# Nanobody mutations against a bacterial LpdD-like chaperone-like domain-containing protein

Target sequence: MKRFPIKISKGRFKIEGLVQEIGQDILVSIWGGTHPHIGAVGIAIPRPSLRNPKKWSATSSNFTFVGHKEDTLVKNISEKLAAQLKRNVVVTAGVHWDGMTSREIKTIRNLAQKISDQILKKILLPHR

Starting nanobody, numbered sequentially along its chain: QVKLQESGGGLVQPGGSLRLSCASSVPISIIDIMGWYRQAPGKQRELVAGISSEDITKYADSVKGRFTISRDDAKNTVFLQMNSLTTEDTAVYYCNAKFEKDGENFSYWGQGTQVTVSS

In silico complex, binder last:
Amino acid sequence: MKRFPIKISKGRFKIEGLVQEIGQDILVSIWGGTHPHIGAVGIAIPRPSLRNPKKWSATSSNFTFVGHKEDTLVKNISEKLAAQLKRNVVVTAGVHWDGMTSREIKTIRNLAQKISDQILKKILLPHR
Amino acid sequence: QVKLQESGGGLVQPGGSLRLSCASSVPISIIDIMGWYRQAPGKQRELVAGISSEDITKYADSVKGRFTISRDDAKNTVFLQMNSLTTEDTAVYYCNAKFEKDGENFSYWGQGTQVTVSS
């Protein structure tokens, strides 16, 4: 079983996570802010695209304990990872800072989306 | 392993146009710089155009205004639009992918596609 931490930040906003490879399956936990928690769970499976079987997409489901941003976040991350890795993916996320403005919420959403590329870079690109 | 597959080369008359494509086996959003290089017989491989993950572009002086590099992350593909071709553009064109990971720099090449500009 292979596991590695991830983190990404902008200003005062720091998002951390842990990625675990469990056989062929991927489990990702993401958290950040003043009150770490689990706000949502996204589950995605890879599938060939219906009209172009050389292309891959994903089918997902999610369950939300709190707020809109975390359900959309886990959906987007799980689908992207499942399609690109061709593996089953489970993502949990909980991100919250007190007193966030609408612009700061968008910043956190964009920052969290970049976590997918950090994970993909770690898994897909070679190392020495 | 990163695999790069070029396509779109061929024979064209001077003044003509070609569009090269480079398909990547990995998402190009995680590659730091994608580029096109060319090598004419007996010459060293030279940079033609590059594009970063932030869409910053760079061109060799000999192709500025005639060639345009672009990327489509959804297709995992980088393109080179080549207009106003001359015989001096005849070469094998190679796609290149560069990235930094864990303090090391990596560079991967495609097999190349021939572009021949001839009357």

All structures and outcomes here are computed predictions, not measurements of binding.

## Asp32Ser

Asp32Ser, in the nanobody's CDR1, was expected to hurt. The aspartate had formed a salt bridge with Lys121 in a target helix, whereas the short, neutral serine found no steady partner. Losing that charge pair was the likely cost, and the starting design remained the running best.

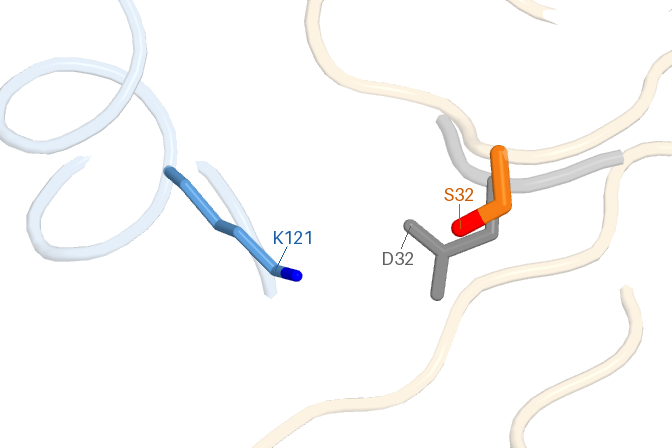
Asp32Ser beside target Lys121, with the old side chain gray, the new one orange and target residues blue. Throughout, dashed lines are the polar contacts of just the one model drawn; the text counts only contacts that most of the models share.

## Val26Arg, Ile31Leu and Phe106Ile

Two CDR1 mutations, Val26Arg and Ile31Leu, joined Phe106Ile in CDR3, and the set was expected to hurt. Arg26 added target Leu124 to valine's contact with Leu125, and Leu31 met Leu125 more fully. Ile106 kept phenylalanine's contact with target Arg128 and added His127. These gains did not explain the decline.

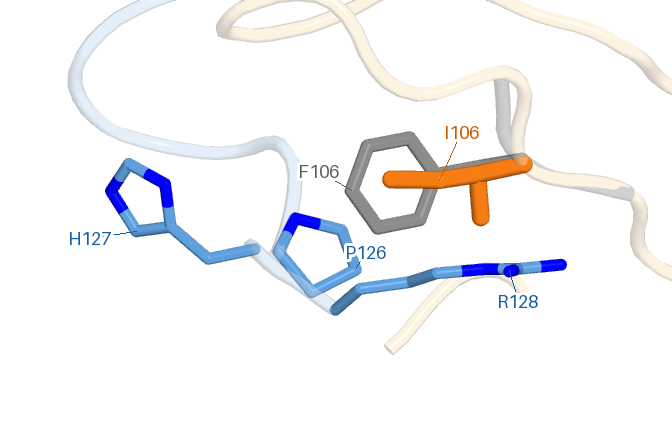
Phe106Ile with target Pro126, His127 and Arg128.

## Ser29Lys, Ile31Arg and Phe106Tyr

Ser29Lys, Ile31Arg and Phe106Tyr were expected to hurt badly, and the mutant could not be placed reliably on the target. Ser29 had hydrogen-bonded to target Asp117, Ile31 had grazed Leu125, and Phe106 had rested against Arg128. Two new positive charges near the target's leucines and Lys121 may have been unfavorable.

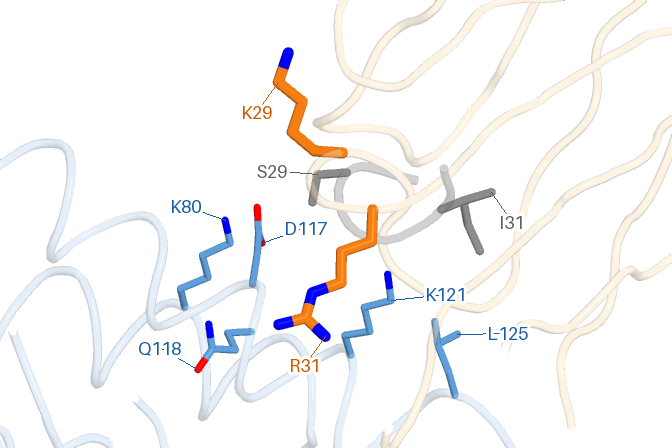
Ser29Lys and Ile31Arg laid onto the earlier pose, with target Asp117, Lys121 and Leu125.

## Val26Leu, Lys101Leu and Asp102Gln

Val26Leu, together with Lys101Leu and Asp102Gln in CDR3, was expected to help, and this mutant became the running best.

The pose shifted. Nanobody position 26 moved from target Leu125 to Pro126, and Ser29 lost its bond to Asp117. Lys101 had hydrogen-bonded to the backbone of target Lys122 and Leu125; leucine instead nestled among Gln118, Lys121, Lys122 and His127. Position 102 traded a salt bridge with target Lys122 for contact with Ile6 and hydrogen bonds to Gln118 and the backbone of Lys7, linking a strand to the helix.

Leucine plausibly suited the hydrocarbon stems of the target's lysines, while glutamine's amide could both donate and accept hydrogen bonds. No single mutation could be credited.

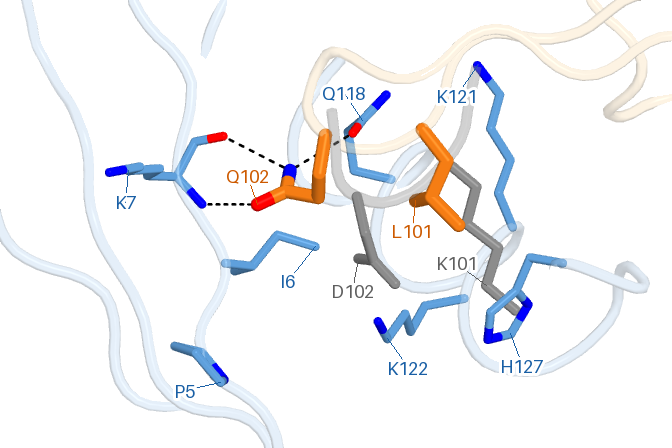
Lys101Leu and Asp102Gln, with the old binder laid onto the new pose near target Ile6, Lys7, Gln118, Lys121 and Lys122.

## Ser52Thr, Lys98Gln and Gln102Asp

A large setback was expected from Ser52Thr in CDR2 with Lys98Gln and Gln102Asp in CDR3. No dependable pose emerged. Of the replaced residues, only Gln102 had steadily touched the target, so the shorter aspartate, unable to donate a side-chain hydrogen bond, was the main suspect.

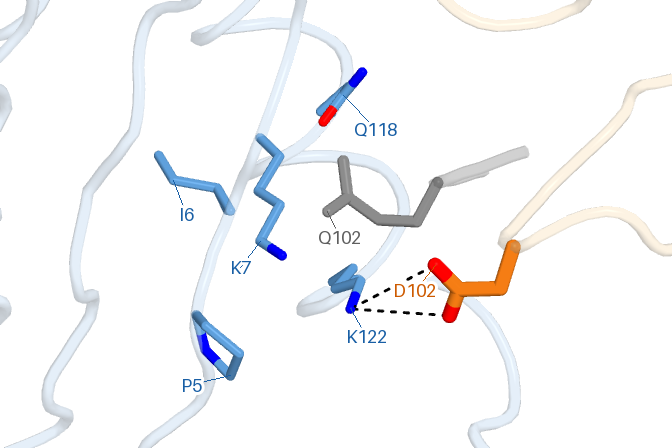
Gln102Asp with target Ile6, Lys7, Gln118 and Lys122.

## Phe99Leu, Glu100Ala and Leu101Tyr

Changing three consecutive CDR3 residues through Phe99Leu, Glu100Ala and Leu101Tyr was expected to hurt severely. The binding mode became uncertain. Phe99 had lain against target Lys121 and Leu125, and Glu100 had hydrogen-bonded to Gln118 and Lys121. Alanine removed a polar side chain, and tyrosine may have overfilled leucine's space.

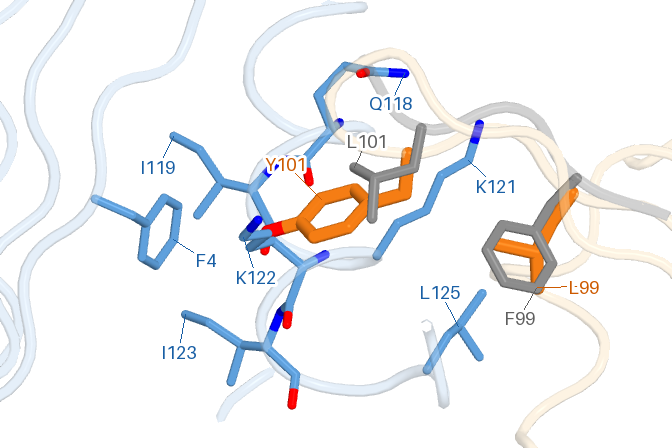
Leu101Tyr and Phe99Leu laid onto the earlier pose, with target Gln118, Lys121, Lys122 and Leu125.

## Phe106Tyr

On its own, Phe106Tyr was expected to hurt greatly. The phenylalanine had leaned on His127 in the target's C-terminal tail, and the mutant had no trustworthy pose. The contacts did not explain why one added hydroxyl mattered so much.

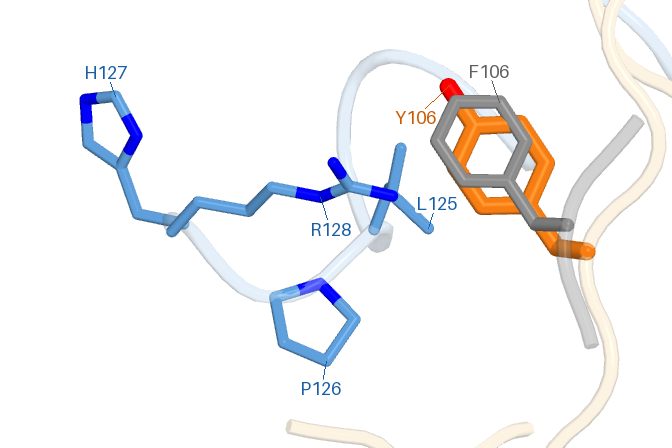
Phe106Tyr with target Leu125, Pro126, His127 and Arg128.

## Glu100Ser, Gln102Leu and Tyr108Ser

The CDR3 combination of Glu100Ser, Gln102Leu and Tyr108Ser was also expected to hurt greatly, leaving the pose unresolved. Glu100 and Gln102 had both hydrogen-bonded to target Gln118, while Tyr108 had touched Pro126 and bonded to its backbone. Short serines and a nonpolar leucine probably could not maintain this network.

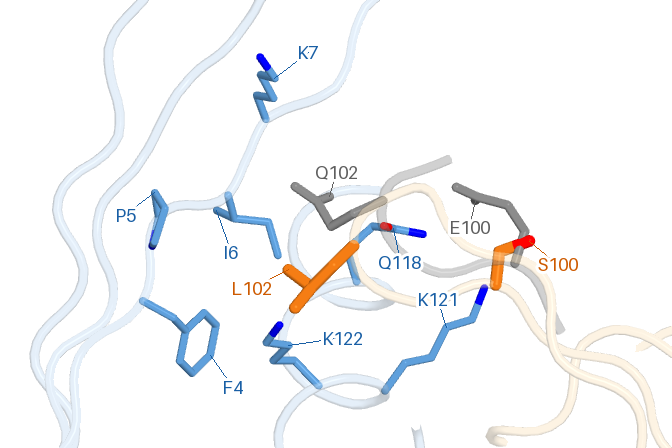
Gln102Leu and Glu100Ser laid onto the earlier pose, with target Ile6, Lys7, Gln118 and Lys121.

## Glu100Lys, Leu101Lys and Gln102Asp

Glu100Lys, with the reversions Leu101Lys and Gln102Asp, was expected to do considerable harm. In a shifted pose, Lys100 lost glutamate's hydrogen bonds and only brushed target Lys121, a like charge. Lys101 regained its bonds to the target backbone in place of leucine's broad packing, and Asp102 scarcely reached target Lys122. All three positions lost hold of target Gln118, a plausible cause.

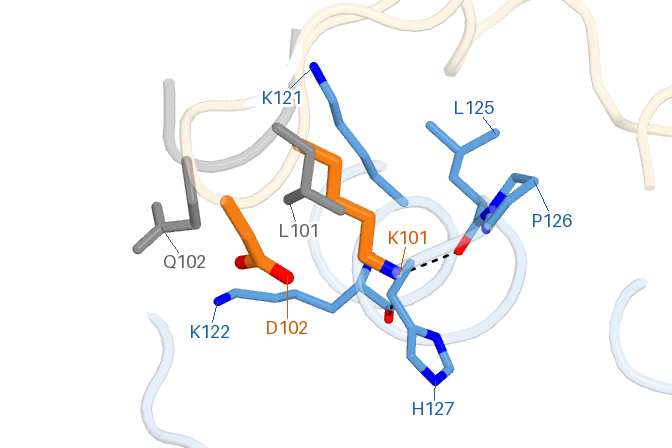
Leu101Lys and Gln102Asp, with the old binder laid onto the new pose near target Lys121, Lys122 and Leu125.

## Ile30Leu

The single CDR1 mutation Ile30Leu was expected to hurt substantially. Isoleucine had fitted against target Leu120, Leu124 and Leu125. Leucine kept only Leu120 of these, turning toward Asp117 and Lys121 as the pose shifted. Elsewhere, nanobody Leu26, Pro27 and Leu101 each lost a contact with the target's tail. Since the two side chains are isomers, branching apparently mattered as well as hydrophobicity.

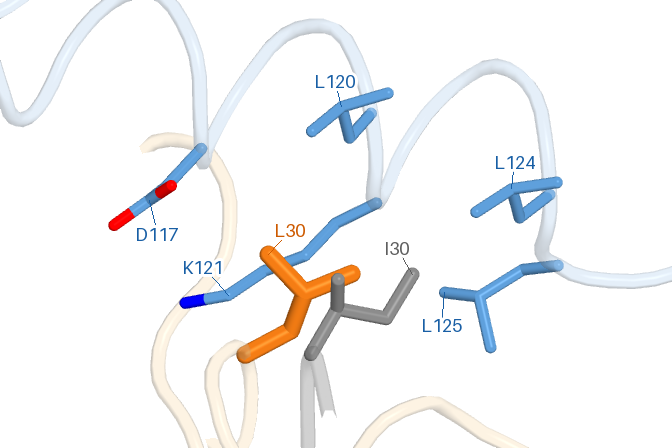
Ile30Leu with target Asp117, Leu120, Lys121, Leu124 and Leu125.

## Lys98Gln, Phe99Tyr and Phe106Tyr

Together, Lys98Gln, Phe99Tyr and Phe106Tyr were expected to help, giving a new running best. Position 98 made no steady contact before or after. Tyr99 kept target Leu125, gave up Lys121 and hydrogen-bonded to the backbone of Pro126. Tyr106 stayed against target His127 and bonded to the backbone of Arg128, which also formed a salt bridge with nanobody Glu104.

The tyrosines seemed to suit an exposed tail by combining ring packing with hydrogen bonding. Yet Phe106Tyr alone had been strongly unfavorable, so its effect evidently depended on the accompanying mutations.

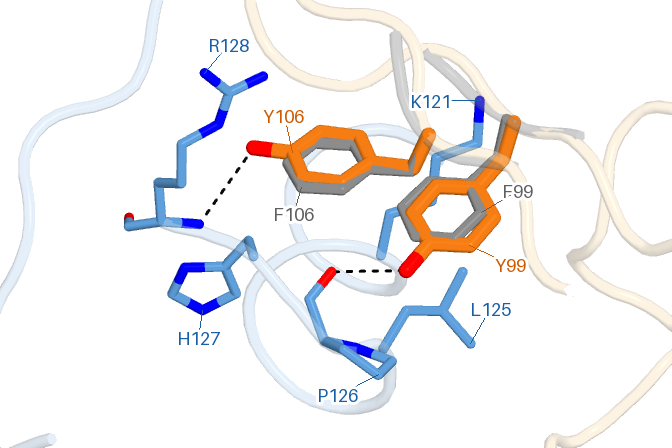
Phe99Tyr and Phe106Tyr with target Leu125, Pro126, His127 and Arg128.

## Tyr99Phe, Leu101Lys and Gln102Asp

Restoring three starting residues through Tyr99Phe, Leu101Lys and Gln102Asp was expected to hurt sharply. Phe99 still touched target Pro126 but lost the hydrogen bond. Lys101 moved to target Leu125 and His127, and Asp102 abandoned Ile6, Lys7 and Gln118 for His127. Contacts with the tail apparently could not replace those with the strand and helix.

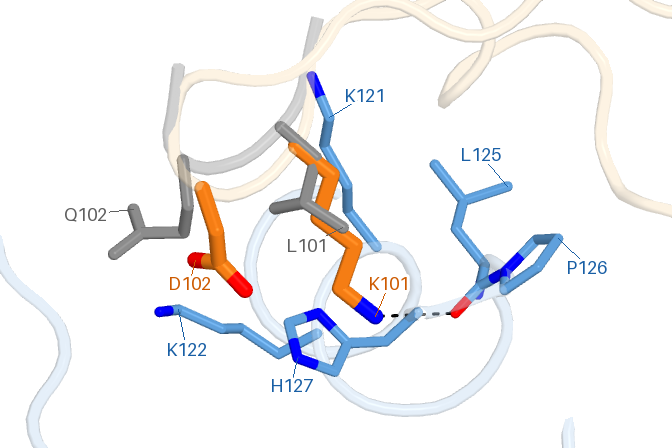
Leu101Lys and Gln102Asp, with the old binder laid onto the new pose near target Lys122, Leu125 and His127.

## Ser29Phe

Ser29Phe in CDR1 was expected to help and was carried into the running best. The serine had by then only skimmed target Gln84, whereas phenylalanine lay against both Gln84 and Leu124. Neighboring nanobody Ile30 ceded Leu124 and picked up target Asp117 and Lys121. The ring probably covered helical surface that serine was too small to reach.

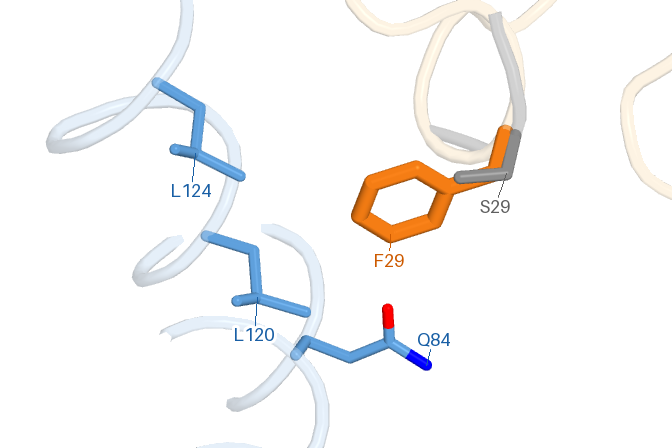
Ser29Phe with target Gln84, Leu120 and Leu124.

## Leu26Arg, Gln102Phe and Tyr106Phe

The mutant carrying Leu26Arg, Gln102Phe and Tyr106Phe was expected to hurt binding. Arg26 kept target Pro126 but exchanged Leu125 packing for a hydrogen bond to the backbone of Leu124. Phe102 contacted target Ile6, Gln118 and Lys122 without glutamine's side-chain hydrogen bonds, and Phe106 lost the bond to Arg128. The new contacts seemingly fell short of repaying those losses.

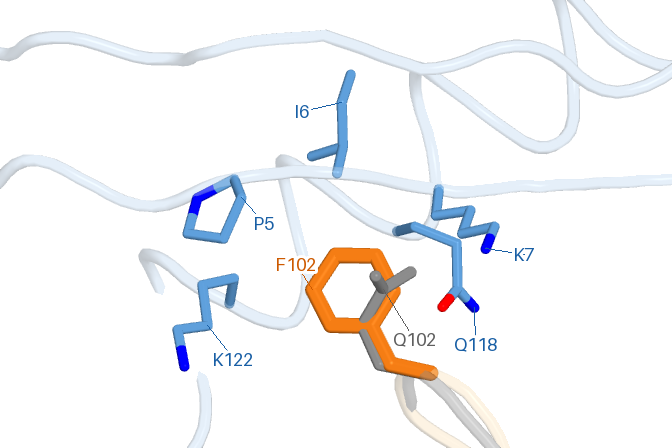
Gln102Phe with target Ile6, Lys7, Gln118 and Lys122.

## Ile30Val, Leu101Thr and Tyr106Gln

Ile30Val, Leu101Thr and Tyr106Gln were expected to hurt heavily. Val30 retained target Leu125 but lost Asp117, Leu120 and Lys121. Thr101 made only glancing contacts where leucine had fitted closely, and Gln106 left target His127 while still bonding to Arg128. The smaller side chains probably left the interface underfilled.

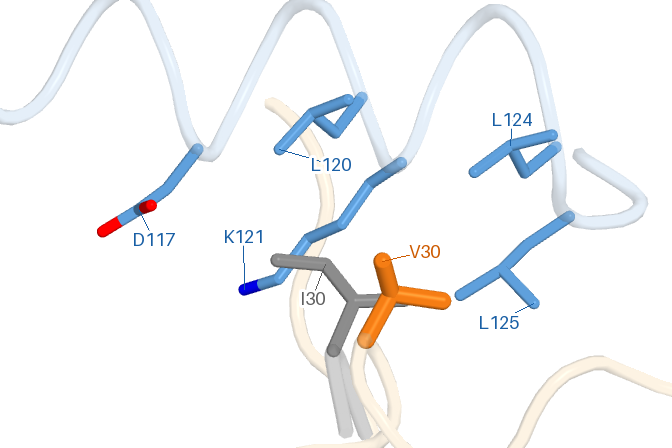
Ile30Val with target Asp117, Leu120, Lys121 and Leu125.

## Ile30Glu, Ile31Met and Glu104Tyr

With Ile30Glu, Ile31Met and Glu104Tyr, the mutations were expected to hurt badly, and no convincing pose was found. Both isoleucines had touched target Leu125, while Glu104 had only loosely approached Arg128. Putting a carboxylate at position 30, among the target's leucines and near its Asp117, was a plausible cause.

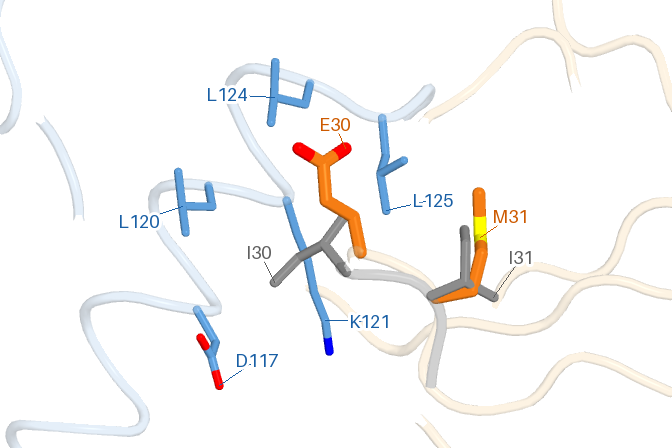
Ile30Glu and Ile31Met laid onto the earlier pose, with target Asp117, Leu120, Leu124 and Leu125.

## Leu26Phe, Phe29Pro and Tyr108Phe

Considerable harm was expected from Leu26Phe, Phe29Pro and Tyr108Phe. Phe26 swapped target Pro126 for Leu124, and Phe108 settled more firmly against Leu125 and Pro126. Pro29, however, lost both of phenylalanine's contacts, and nanobody Asp32 lost its salt bridge with target Lys121. Proline's constrained backbone may have reshaped CDR1.

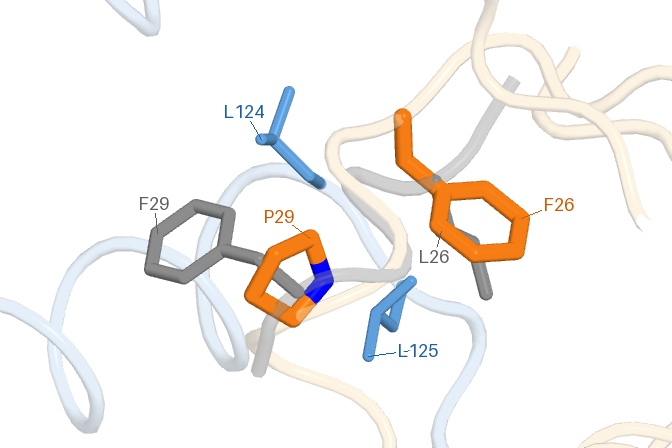
Leu26Phe and Phe29Pro, with the old binder laid onto the new pose near target Leu124 and Leu125.

## Phe29Thr, Tyr99His and Glu100Asp

Phe29Thr, Tyr99His and Glu100Asp were expected to hurt severely, and the mutant's placement was uncertain. Each mutation shortened a contacting side chain: Phe29 had reached target Gln84 and Leu124, Tyr99 had reached Leu125 and Pro126, and Glu100 had reached Gln118. Lost reach could have explained the result.

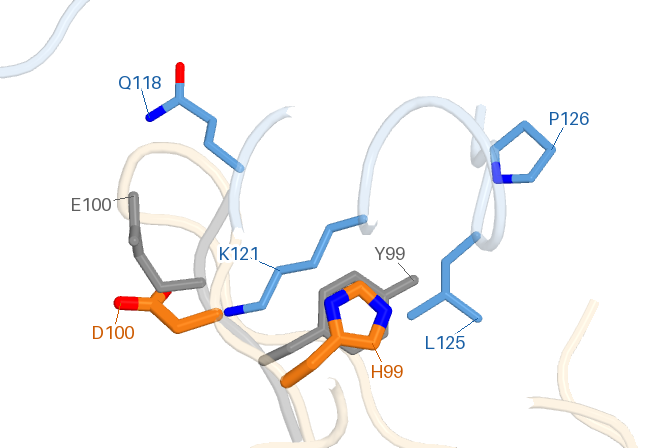
Tyr99His and Glu100Asp with target Gln118, Lys121, Leu125 and Pro126.

## What the target wants from a binder

The best design overall carried Val26Leu, Ser29Phe, Lys98Gln, Phe99Tyr, Lys101Leu, Asp102Gln and Phe106Tyr. It had a confidently modelled interface and was predicted to bind far better than the starting nanobody.

Final sequence: QVKLQESGGGLVQPGGSLRLSCASSLPIFIIDIMGWYRQAPGKQRELVAGISSEDITKYADSVKGRFTISRDDAKNTVFLQMNSLTTEDTAVYYCNAQYELQGENYSYWGQGTQVTVSS

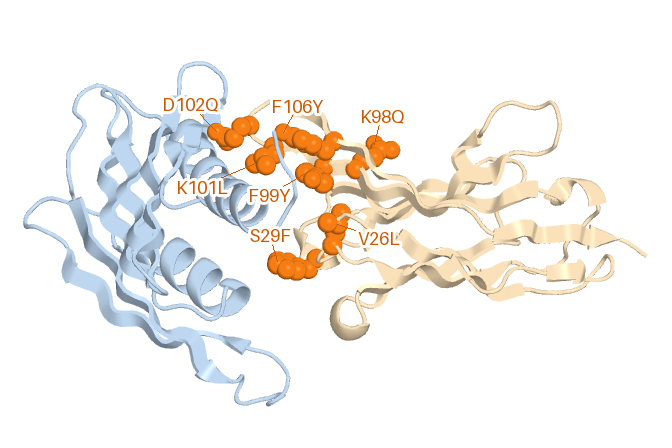
The whole final complex, with the target pale blue, the binder pale orange and side chains that differ from the start shown as orange spheres.

In CDR1, the predictions favored hydrophobic coverage of target Leu120, Leu124, Leu125 and Pro126. Leu26, Pro27, Phe29, Ile30 and Ile31 supplied it, while acidic Asp32 paired with target Lys121. Single mutations gave the clearest support for an aromatic ring at 29, isoleucine at 30 and aspartate at 32.

In CDR3, where the evidence came mostly from combinations, the predictions favored Glu100 and Gln102 for hydrogen bonds to target Gln118, with Gln102 also reaching the strand at Ile6 and Lys7. Between them, nonpolar Leu101 suited the target's lysine stems. Tyrosines at 99 and 106, introduced alongside Gln98, held the backbone of the target's tail.

The predictions argued against new charges in CDR1's hydrophobic patch, smaller side chains at 29, 30 and 99 through 102, and tyrosine at 106 without its companion mutations.